The target is an SMI1/KNR4 family protein from Paenibacillus.

Target sequence: MSIGSICGSLKDRLCENSTLKVQHAGGELYMTYFSWRQPANKDKINTLQENSGWRLPRDFIEFLLVSDGASLFCNKMDESRVELYSVNEINEYYEDYAKGDGYLRTYPPEWVMIGEYSGYGEYFFIDSKKVKDGENRCMINVSVGNIISMEIDFTTWLDRLIVAQGERFWLWNESKHIDI

Starting minibinder: MREEAKRIFNSMSQEDKELFIYLASYKLKKLTKKIGIENPTPEQMLEVIDEFPITVYNILKSFQEYKRRKGQ

A model of the two together, with the target as the first chain:
């Protein structure tokens, strides 16, 4: 399944004003909103990878070429949303935090912050070292002190997030916690 | 939510306050840029909670889960 088909199928399910009614695990219904952006500039993606030394997996690059970041499953009632960052926002993390010795750095410099689940205080990373080694199952979820290697690629993460209607499916199983 | 976040933070030892700030450093840096606090101290965290109560509450809850997991 391609990123283009996943995004297209989701967009086809959206009502007027890019909304979708979803059901919580407890059975409650609520409205979510989605915000898409214009495709990323491929030259900016290349520049990011050159300047940072990071390698992004092909499926995440494909997503950026569909939408340069996005807001998914936005719930106005609790202000939660899954935010996928634009190329510029990813570069901001590199420049402000991952570059150099960074006295506030708590994450390995090879981890690329690609998004967050805002209302829950979580971030999503891609492990660029795995990507360089040919391993695309590189998704990581981070909360304060709790780091989960999801052992899935970006495509699988996005598809499962959509199937789970925005629920935090990475918490449903015993996961491999990482100490840093 | 603001008051609960303050209650949680104030109940923490000085060591845990510093650990929380360290582990949450990037999240806090992004928030506090907006109010001119570059690297919040434990004393400054009450102001940060006043400005961003939902976000700080949720990352404090994540820290509580971290402490619970470490205690097992």
């Amino acid at each position: 399944m391609s990123i283009g088909s996943i995004c297209g199928s989701l967009k086809d399910r959206l009502c007027e004003n890019s909304t979708l009614k979803v059901q919580h695990a407890g059975g409650e219904l609520y409205m979510t909103y989605f915000s898409w952006r214009q495709p990323a500039n491929k030259d900016k993606i290349n520049t990011l990878q050159e300047n940072s030394g990071w390698r992004l997996p092909r499926d995440f690059i494909e997503f950026l070429l569909v939408s340069d970041g996005a807001s998914l499953f936005c719930n106005k009632m609790d202000e939660s949303r899954v935010e996928l960052y634009s190329v510029n926002e990813i570069n901001e993390y590199y420049e402000d935090y991952a570059k150099g010795d960074g006295y506030l750095r708590t994450y390995p410099p090879e981890w690329v912050m690609i998004g967050e689940y805002s209302g829950y205080g979580e971030y999503f990373f891609i492990d660029s070292k795995k990507v360089k080694d040919g391993e695309n199952r590189c998704m990581i979820n981070v909360s304060v002190g709790n780091i989960i290697s999801m052992e899935i690629d970006f495509t699988t993460w996005l598809d499962r997030l959509i199937v789970a209607q925005g629920e935090r499916f990475w918490l449903w199983n015993e996961s491999k916690h990482i100490d840093i | 939510m603001r008051e609960e976040a303050k209650r949680i933070f104030n109940s923490m030892s000085q060591e845990d306050k510093e650990l929380f700030i360290y582990l949450a450093s990037y999240k806090l840096k992004k928030l506090t840029k907006k109010i001119g606090i570059e690297n919040p101290t434990p004393e400054q965290m009450l102001e940060v909670i006043d400005e961003f109560p939902i976000t700080v509450y949720n990352i404090l809850k994540s820290f509580q889960e971290y402490k619970r997991r470490k205690g097992q």

The structures and binding effects described here are all computer predictions, not laboratory measurements.

## Candidate 1

We begin with Y22F and S25E in the binder's second helix, plus I59V and F63Y in its fourth. Together they are predicted to impair binding. S25 had hydrogen-bonded to target Y97 and the L104 backbone, and glutamate keeps neither bond. F22 lets go of target T106, and the shorter V59 loses target G121, while Y63 still rests on target V144. Any of these losses could matter, and we stay with the starting design.

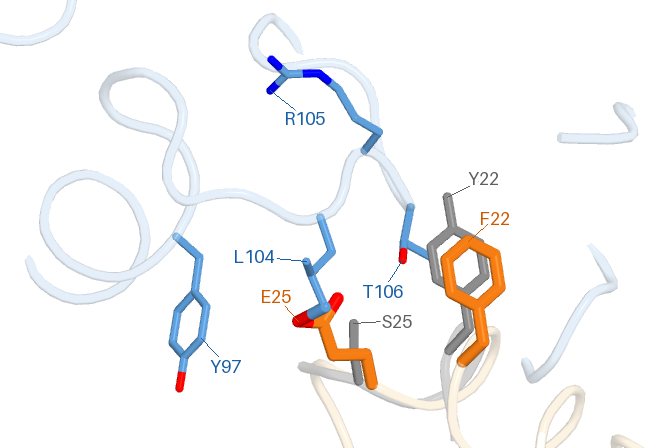
S25E and Y22F near target Y97, L104 and T106, with old side chains gray, new ones orange and target residues blue. In every panel, a dashed line is a polar contact in that particular model; a bond that most other predictions lack is treated as absent in the text.

## Candidate 2

L23M, in the second helix, and N58R, in the fourth, are predicted to improve binding greatly. Leucine only grazed the target, whereas flexible methionine settles against target Y103 and V144. Arginine keeps asparagine's hydrogen bond to the target's G119 backbone, adds one to target Y120, and reaches target D78 for a salt bridge. A long, positive side chain seems well suited to these acidic and polar loops, although we cannot divide the credit. Both mutations enter the running best.

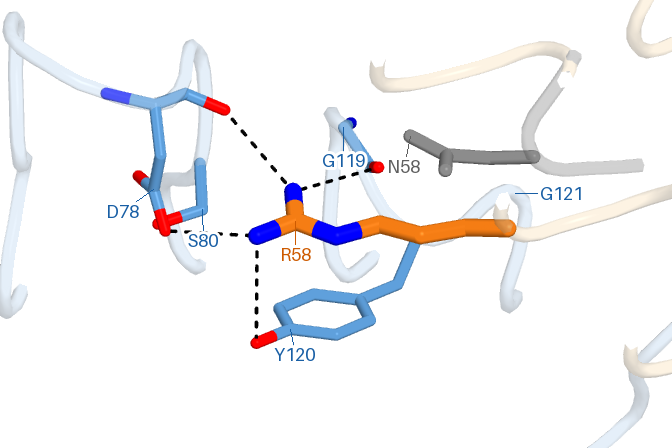
N58R beside target D78, G119 and Y120.

## Candidate 3

With I59K alone, the model predicts severely impaired binding and cannot place the binder reliably. Isoleucine had lain against target G121 and V144. Lysine probably brings a charge into a snug, nonpolar spot with nothing to compensate it. We keep I59.

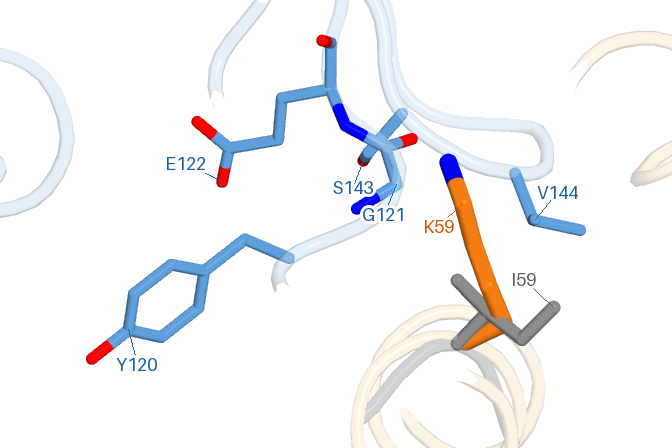
I59K, laid onto the earlier design's pose, near target G121 and V144.

## Candidate 4

Next come Y22F, S25A, R58K and R69Y, which are predicted to impair binding heavily and leave the docking uncertain. Lysine retains the charge of R58 but lacks the branched tip that bonded to target D78, G119 and Y120. Tyrosine replaces an arginine that hydrogen-bonded to target G145 and N146. The cause is unresolved, and the set is dropped.

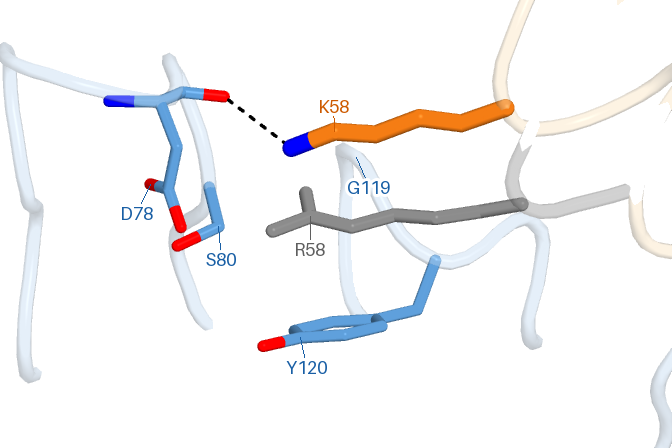
R58K with target D78, G119 and Y120.

## Candidate 5

Y22F, K30Y, F63K and Y66L are also predicted to impair binding sharply, with no dependable arrangement of the complex. In the second helix, K30 gives up the charge that paired with target E116. In the fourth, a charge replaces the ring on target V144, and leucine replaces the ring on target G145. Each is a plausible cost, and the running best stands.

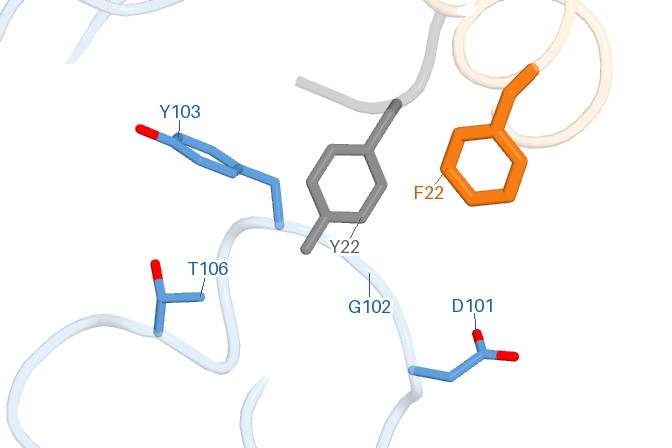
Y22F, laid onto the earlier design's pose, near target G102, Y103 and T106.

## Candidate 6

For I59T with F63S, the prediction is much impaired binding and no trustworthy placement. The original side chains both covered target V144 from the fourth helix. Small, polar replacements would likely leave that hydrophobic patch poorly covered, so neither is kept.

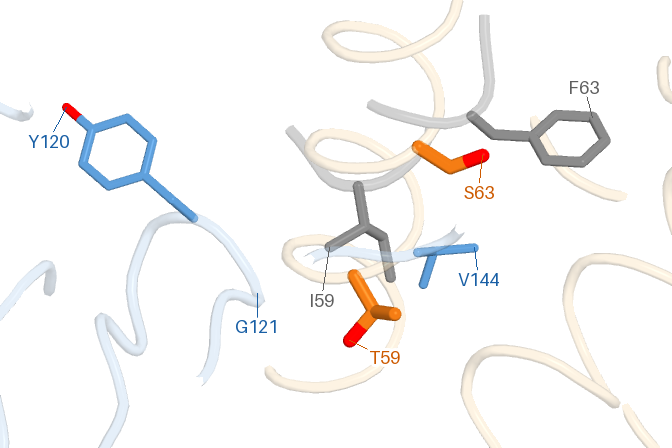
I59T and F63S around target G121 and V144.

## Candidate 7

Combining Y22F, Y26R, L28F and R58H is predicted to impair binding greatly. In the second helix, Y26 had nestled among target D96, L104, M113 and Y123; arginine retains only Y123 of these and picks up Y97. Histidine still leans on target Y120 but loses the salt bridge and hydrogen bonds of R58. F22 and M23 part from target Y103, and position 28 makes no lasting contact either way. The damage appears widespread, and we discard the set.

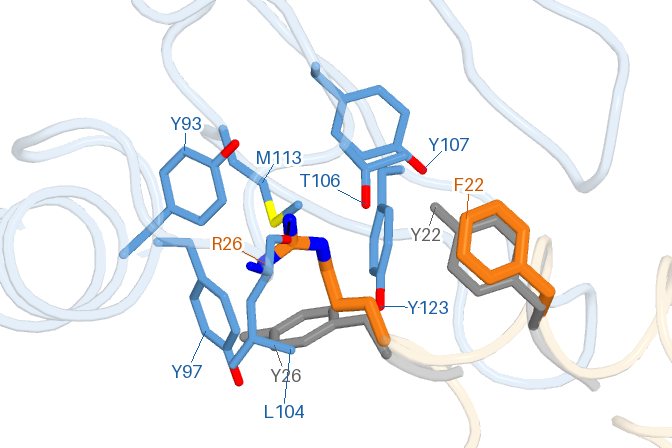
Y26R and Y22F among target Y93, Y97, L104, M113 and Y123.

## Candidate 8

The single mutation S25D is predicted to improve binding. In the running best, this serine only brushes target G102 and Y103. Aspartate sits against Y103 and hydrogen-bonds to its backbone, while the binder's K27 backbone gains a bond to target Y123. A short hydrogen-bond acceptor seems to fit this helical stretch of the target. D25 is carried forward.

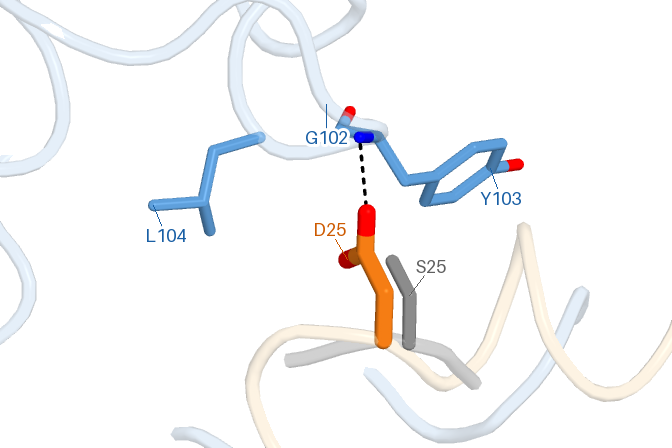
S25D next to target G102, Y103 and L104.

## Candidate 9

Now take D25F, I54T, Y66F and K70N. They are predicted to impair binding badly, and the binder's position becomes unclear. Phenylalanine cannot make aspartate's side-chain hydrogen bond to target Y103. In the fourth helix, threonine offers target D78 less packing surface, position 66 loses its hydroxyl, and asparagine cannot preserve the salt bridge to target D179. We cannot single out a cause, and none is retained.

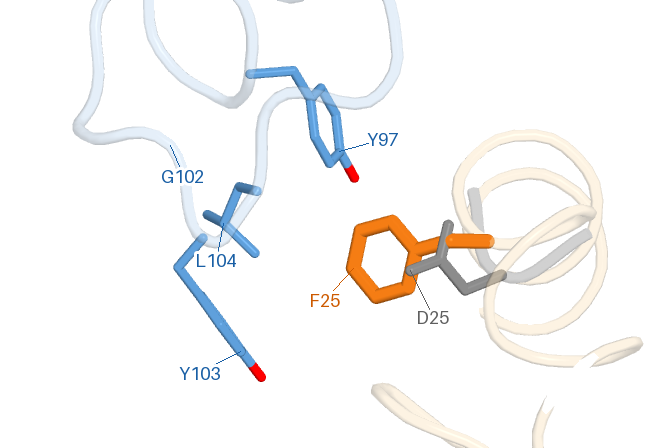
D25F near target G102, Y103 and L104.

## Candidate 10

A24S and K34L, both in the second helix, are predicted to leave binding essentially unchanged. Serine skims target V144 as alanine did, and position 34 stays clear of the target. Elsewhere, the backbones of binder I54 and T55 gain hydrogen bonds to target E79, without evident benefit. The running best stays.

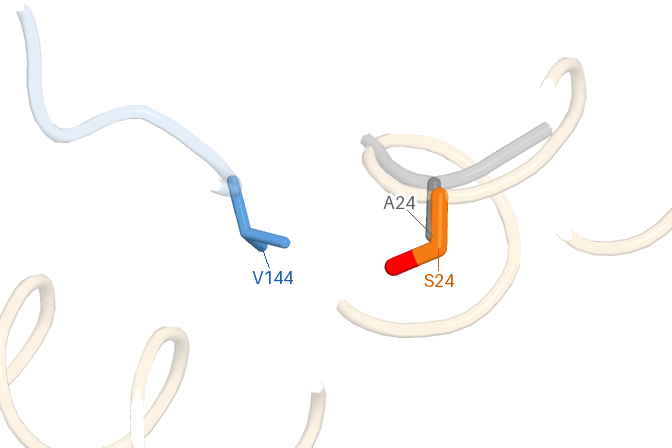
A24S beside target V144.

## Candidate 11

Shortening a fourth-helix side chain with E65D makes no appreciable difference to predicted binding. Either acid has only glancing contact with target N146, so there is probably little to gain or lose. E65 remains.

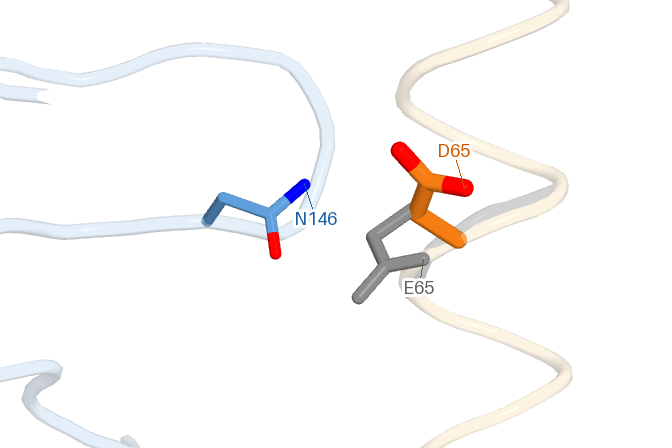
E65D beside target N146.

## Candidate 12

F63Q by itself is predicted to impair binding drastically, leaving no reliable complex. A polar amide replaces the ring that rested on target V144. This suggests that position 63 needs a broad hydrophobic face, consistent with the lysine and serine candidates. We keep phenylalanine.

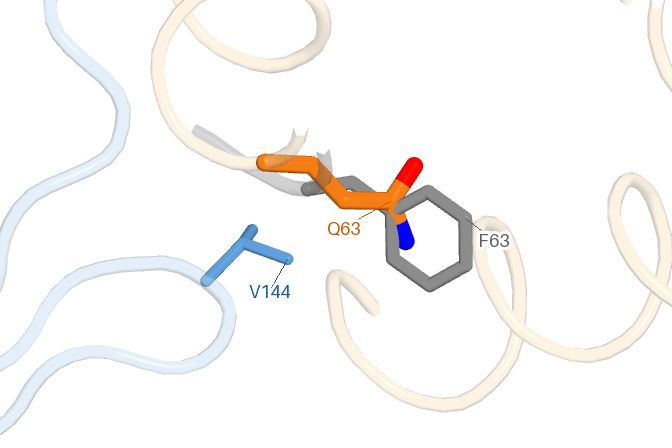
F63Q facing target V144.

## Candidate 13

A24S and K34L return, joined by Q44N in the third helix and I54Y in the fourth, and the set is predicted to improve binding. Isoleucine lay against target D78; tyrosine spans both D78 and E79, and its backbone hydrogen-bonds to E79. Binder T55 also bonds to E79, and K27 to target S118, though I59 slips off target V144.

The first two mutations were neutral as a pair, and position 44 stays away from the target. The broader ring at 54 is therefore the likeliest contributor, but it is never tested alone. All four join the running best.

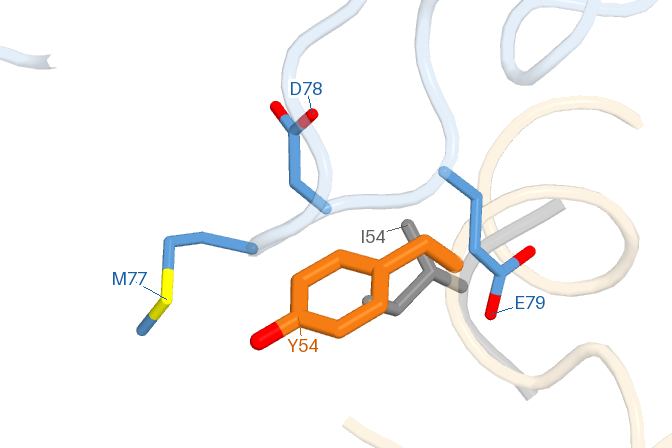
I54Y against target M77, D78 and E79.

## Candidate 14

Y22W is predicted to leave binding about where it was. Tryptophan lies on target G102 and Y103 just as tyrosine does. The site apparently accepts a larger ring without rewarding it, so Y22 stays.

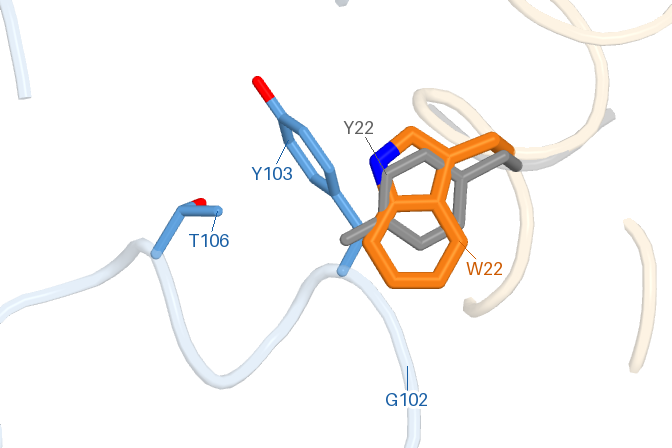
Y22W near target G102, Y103 and T106.

## Candidate 15

Here M23L and Y54I undo earlier changes, alongside Y26R and R58H. The combination is predicted to impair binding severely. Leucine trades target Y103 and V144 for G145. R26 shifts toward target Y103, abandoning target Y93, D96, M113 and Y123. Isoleucine still contacts target D78 and E79 but loses the backbone bond, and histidine again holds only target Y120. Both helices seem to lose their anchors, and the running best is unchanged.

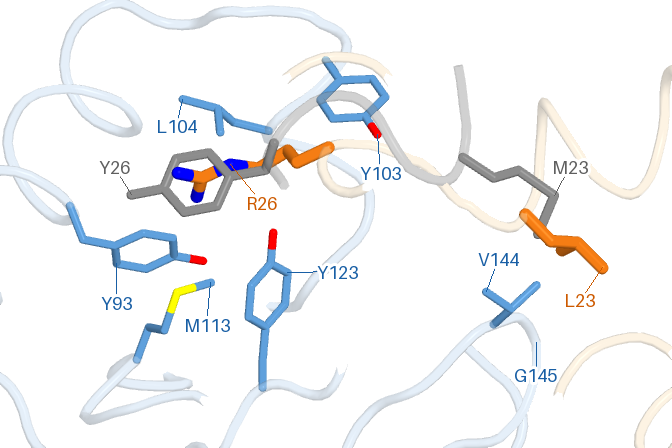
Y26R and M23L among target Y93, Y103, M113, Y123 and V144.

## Candidate 16

Reversing a charge late in the fourth helix, R69E is predicted to have little effect on binding. The hydrogen bond to the target's G145 backbone disappears, and binder K27 exchanges polar contacts with target E116 and S118 for packing on target G121 and V144. Those bonds may be dispensable, or offset by the new packing. We retain R69.

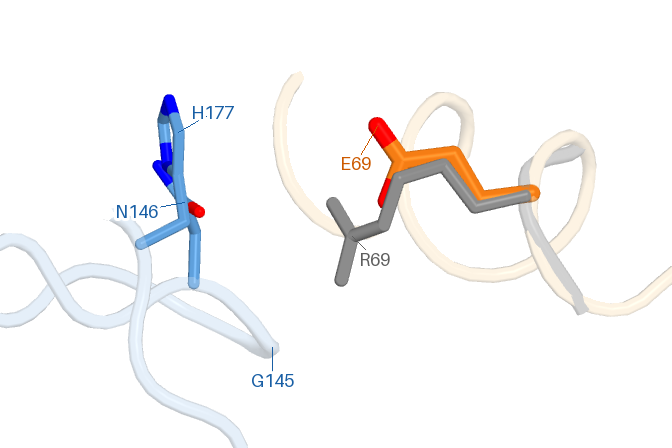
R69E near target G145, N146 and H177.

## Candidate 17

F52Y adds a hydroxyl in the loop before the fourth helix, and is predicted to impair binding greatly. Phenylalanine hardly reached target E79, while tyrosine presses against it. Meanwhile, binder Y22 and M23 both lose target Y103. The new contact may tilt the binder off that patch, though the local contacts alone do not explain so large an effect. F52 stays.

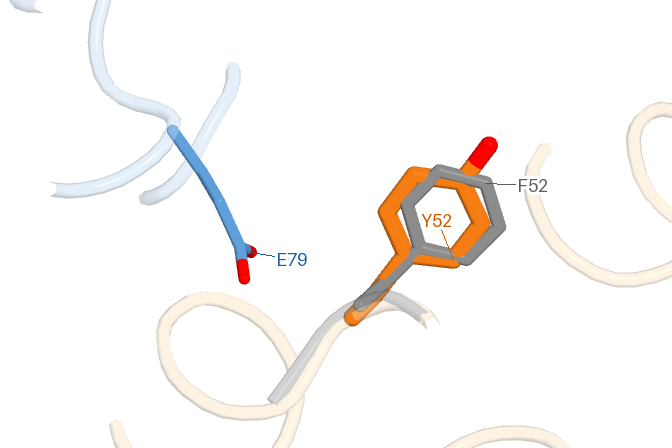
F52Y beside target E79.

## Candidate 18

With Y22F, Y26R, E51H and T55R, the model predicts strongly impaired binding and finds no convincing placement. The ring at 26 is again removed from its largely hydrophobic site. Bulky arginine replaces T55, which bonded to target E79 and sat against target G119, while E51, in the third helix, only grazed E79. Positions 26 and 55 are reasonable suspects, but neither is isolated. The set is dropped.

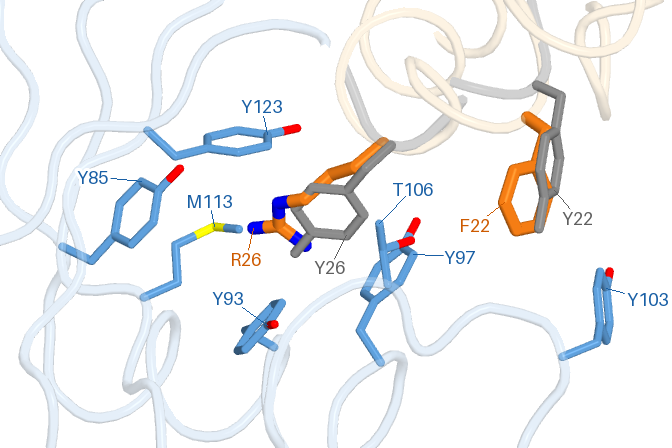
Y26R and Y22F near target Y93, Y103, M113 and Y123.

## What the target wants

The overall best is candidate 13, which carries L23M, A24S, S25D, K34L, Q44N, I54Y and N58R. It is predicted to bind far better than the starting design, with a confidently modelled interface.

Final minibinder: MREEAKRIFNSMSQEDKELFIYMSDYKLKKLTKLIGIENPTPENMLEVIDEFPYTVYRILKSFQEYKRRKGQ

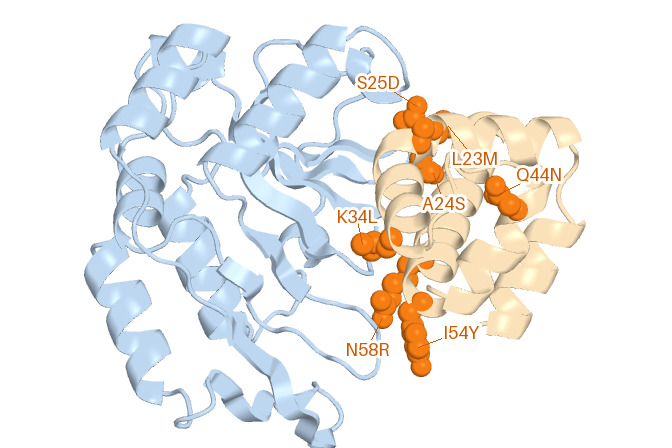
The final complex, with the target pale blue, the binder pale orange and side chains that differ from the start as orange spheres.

On the binder's second helix, the predictions favor tyrosine or tryptophan at 22, methionine at 23 and aspartate at 25, gathered around target Y103. Y26 fills the site formed by target Y93, L104, M113 and Y123, while K27 and K30 pair with target E116.

On the fourth helix, they favor Y54 and T55 against the target's acidic D78–E79 loop, and arginine at 58 linking target D78, G119 and Y120. Hydrophobic I59 and F63 cover target G121 and V144, with Y66 on target G145. Positions 24, 34, 65 and 69 tolerate the changes tried.

The clearest things to avoid in these predictions are charge at 59, a polar replacement for the ring at 63, and tyrosine at 52. Arginine at 26, phenylalanine at 22, and lysine or histidine at 58 also look unfavorable, although they appear only alongside other mutations.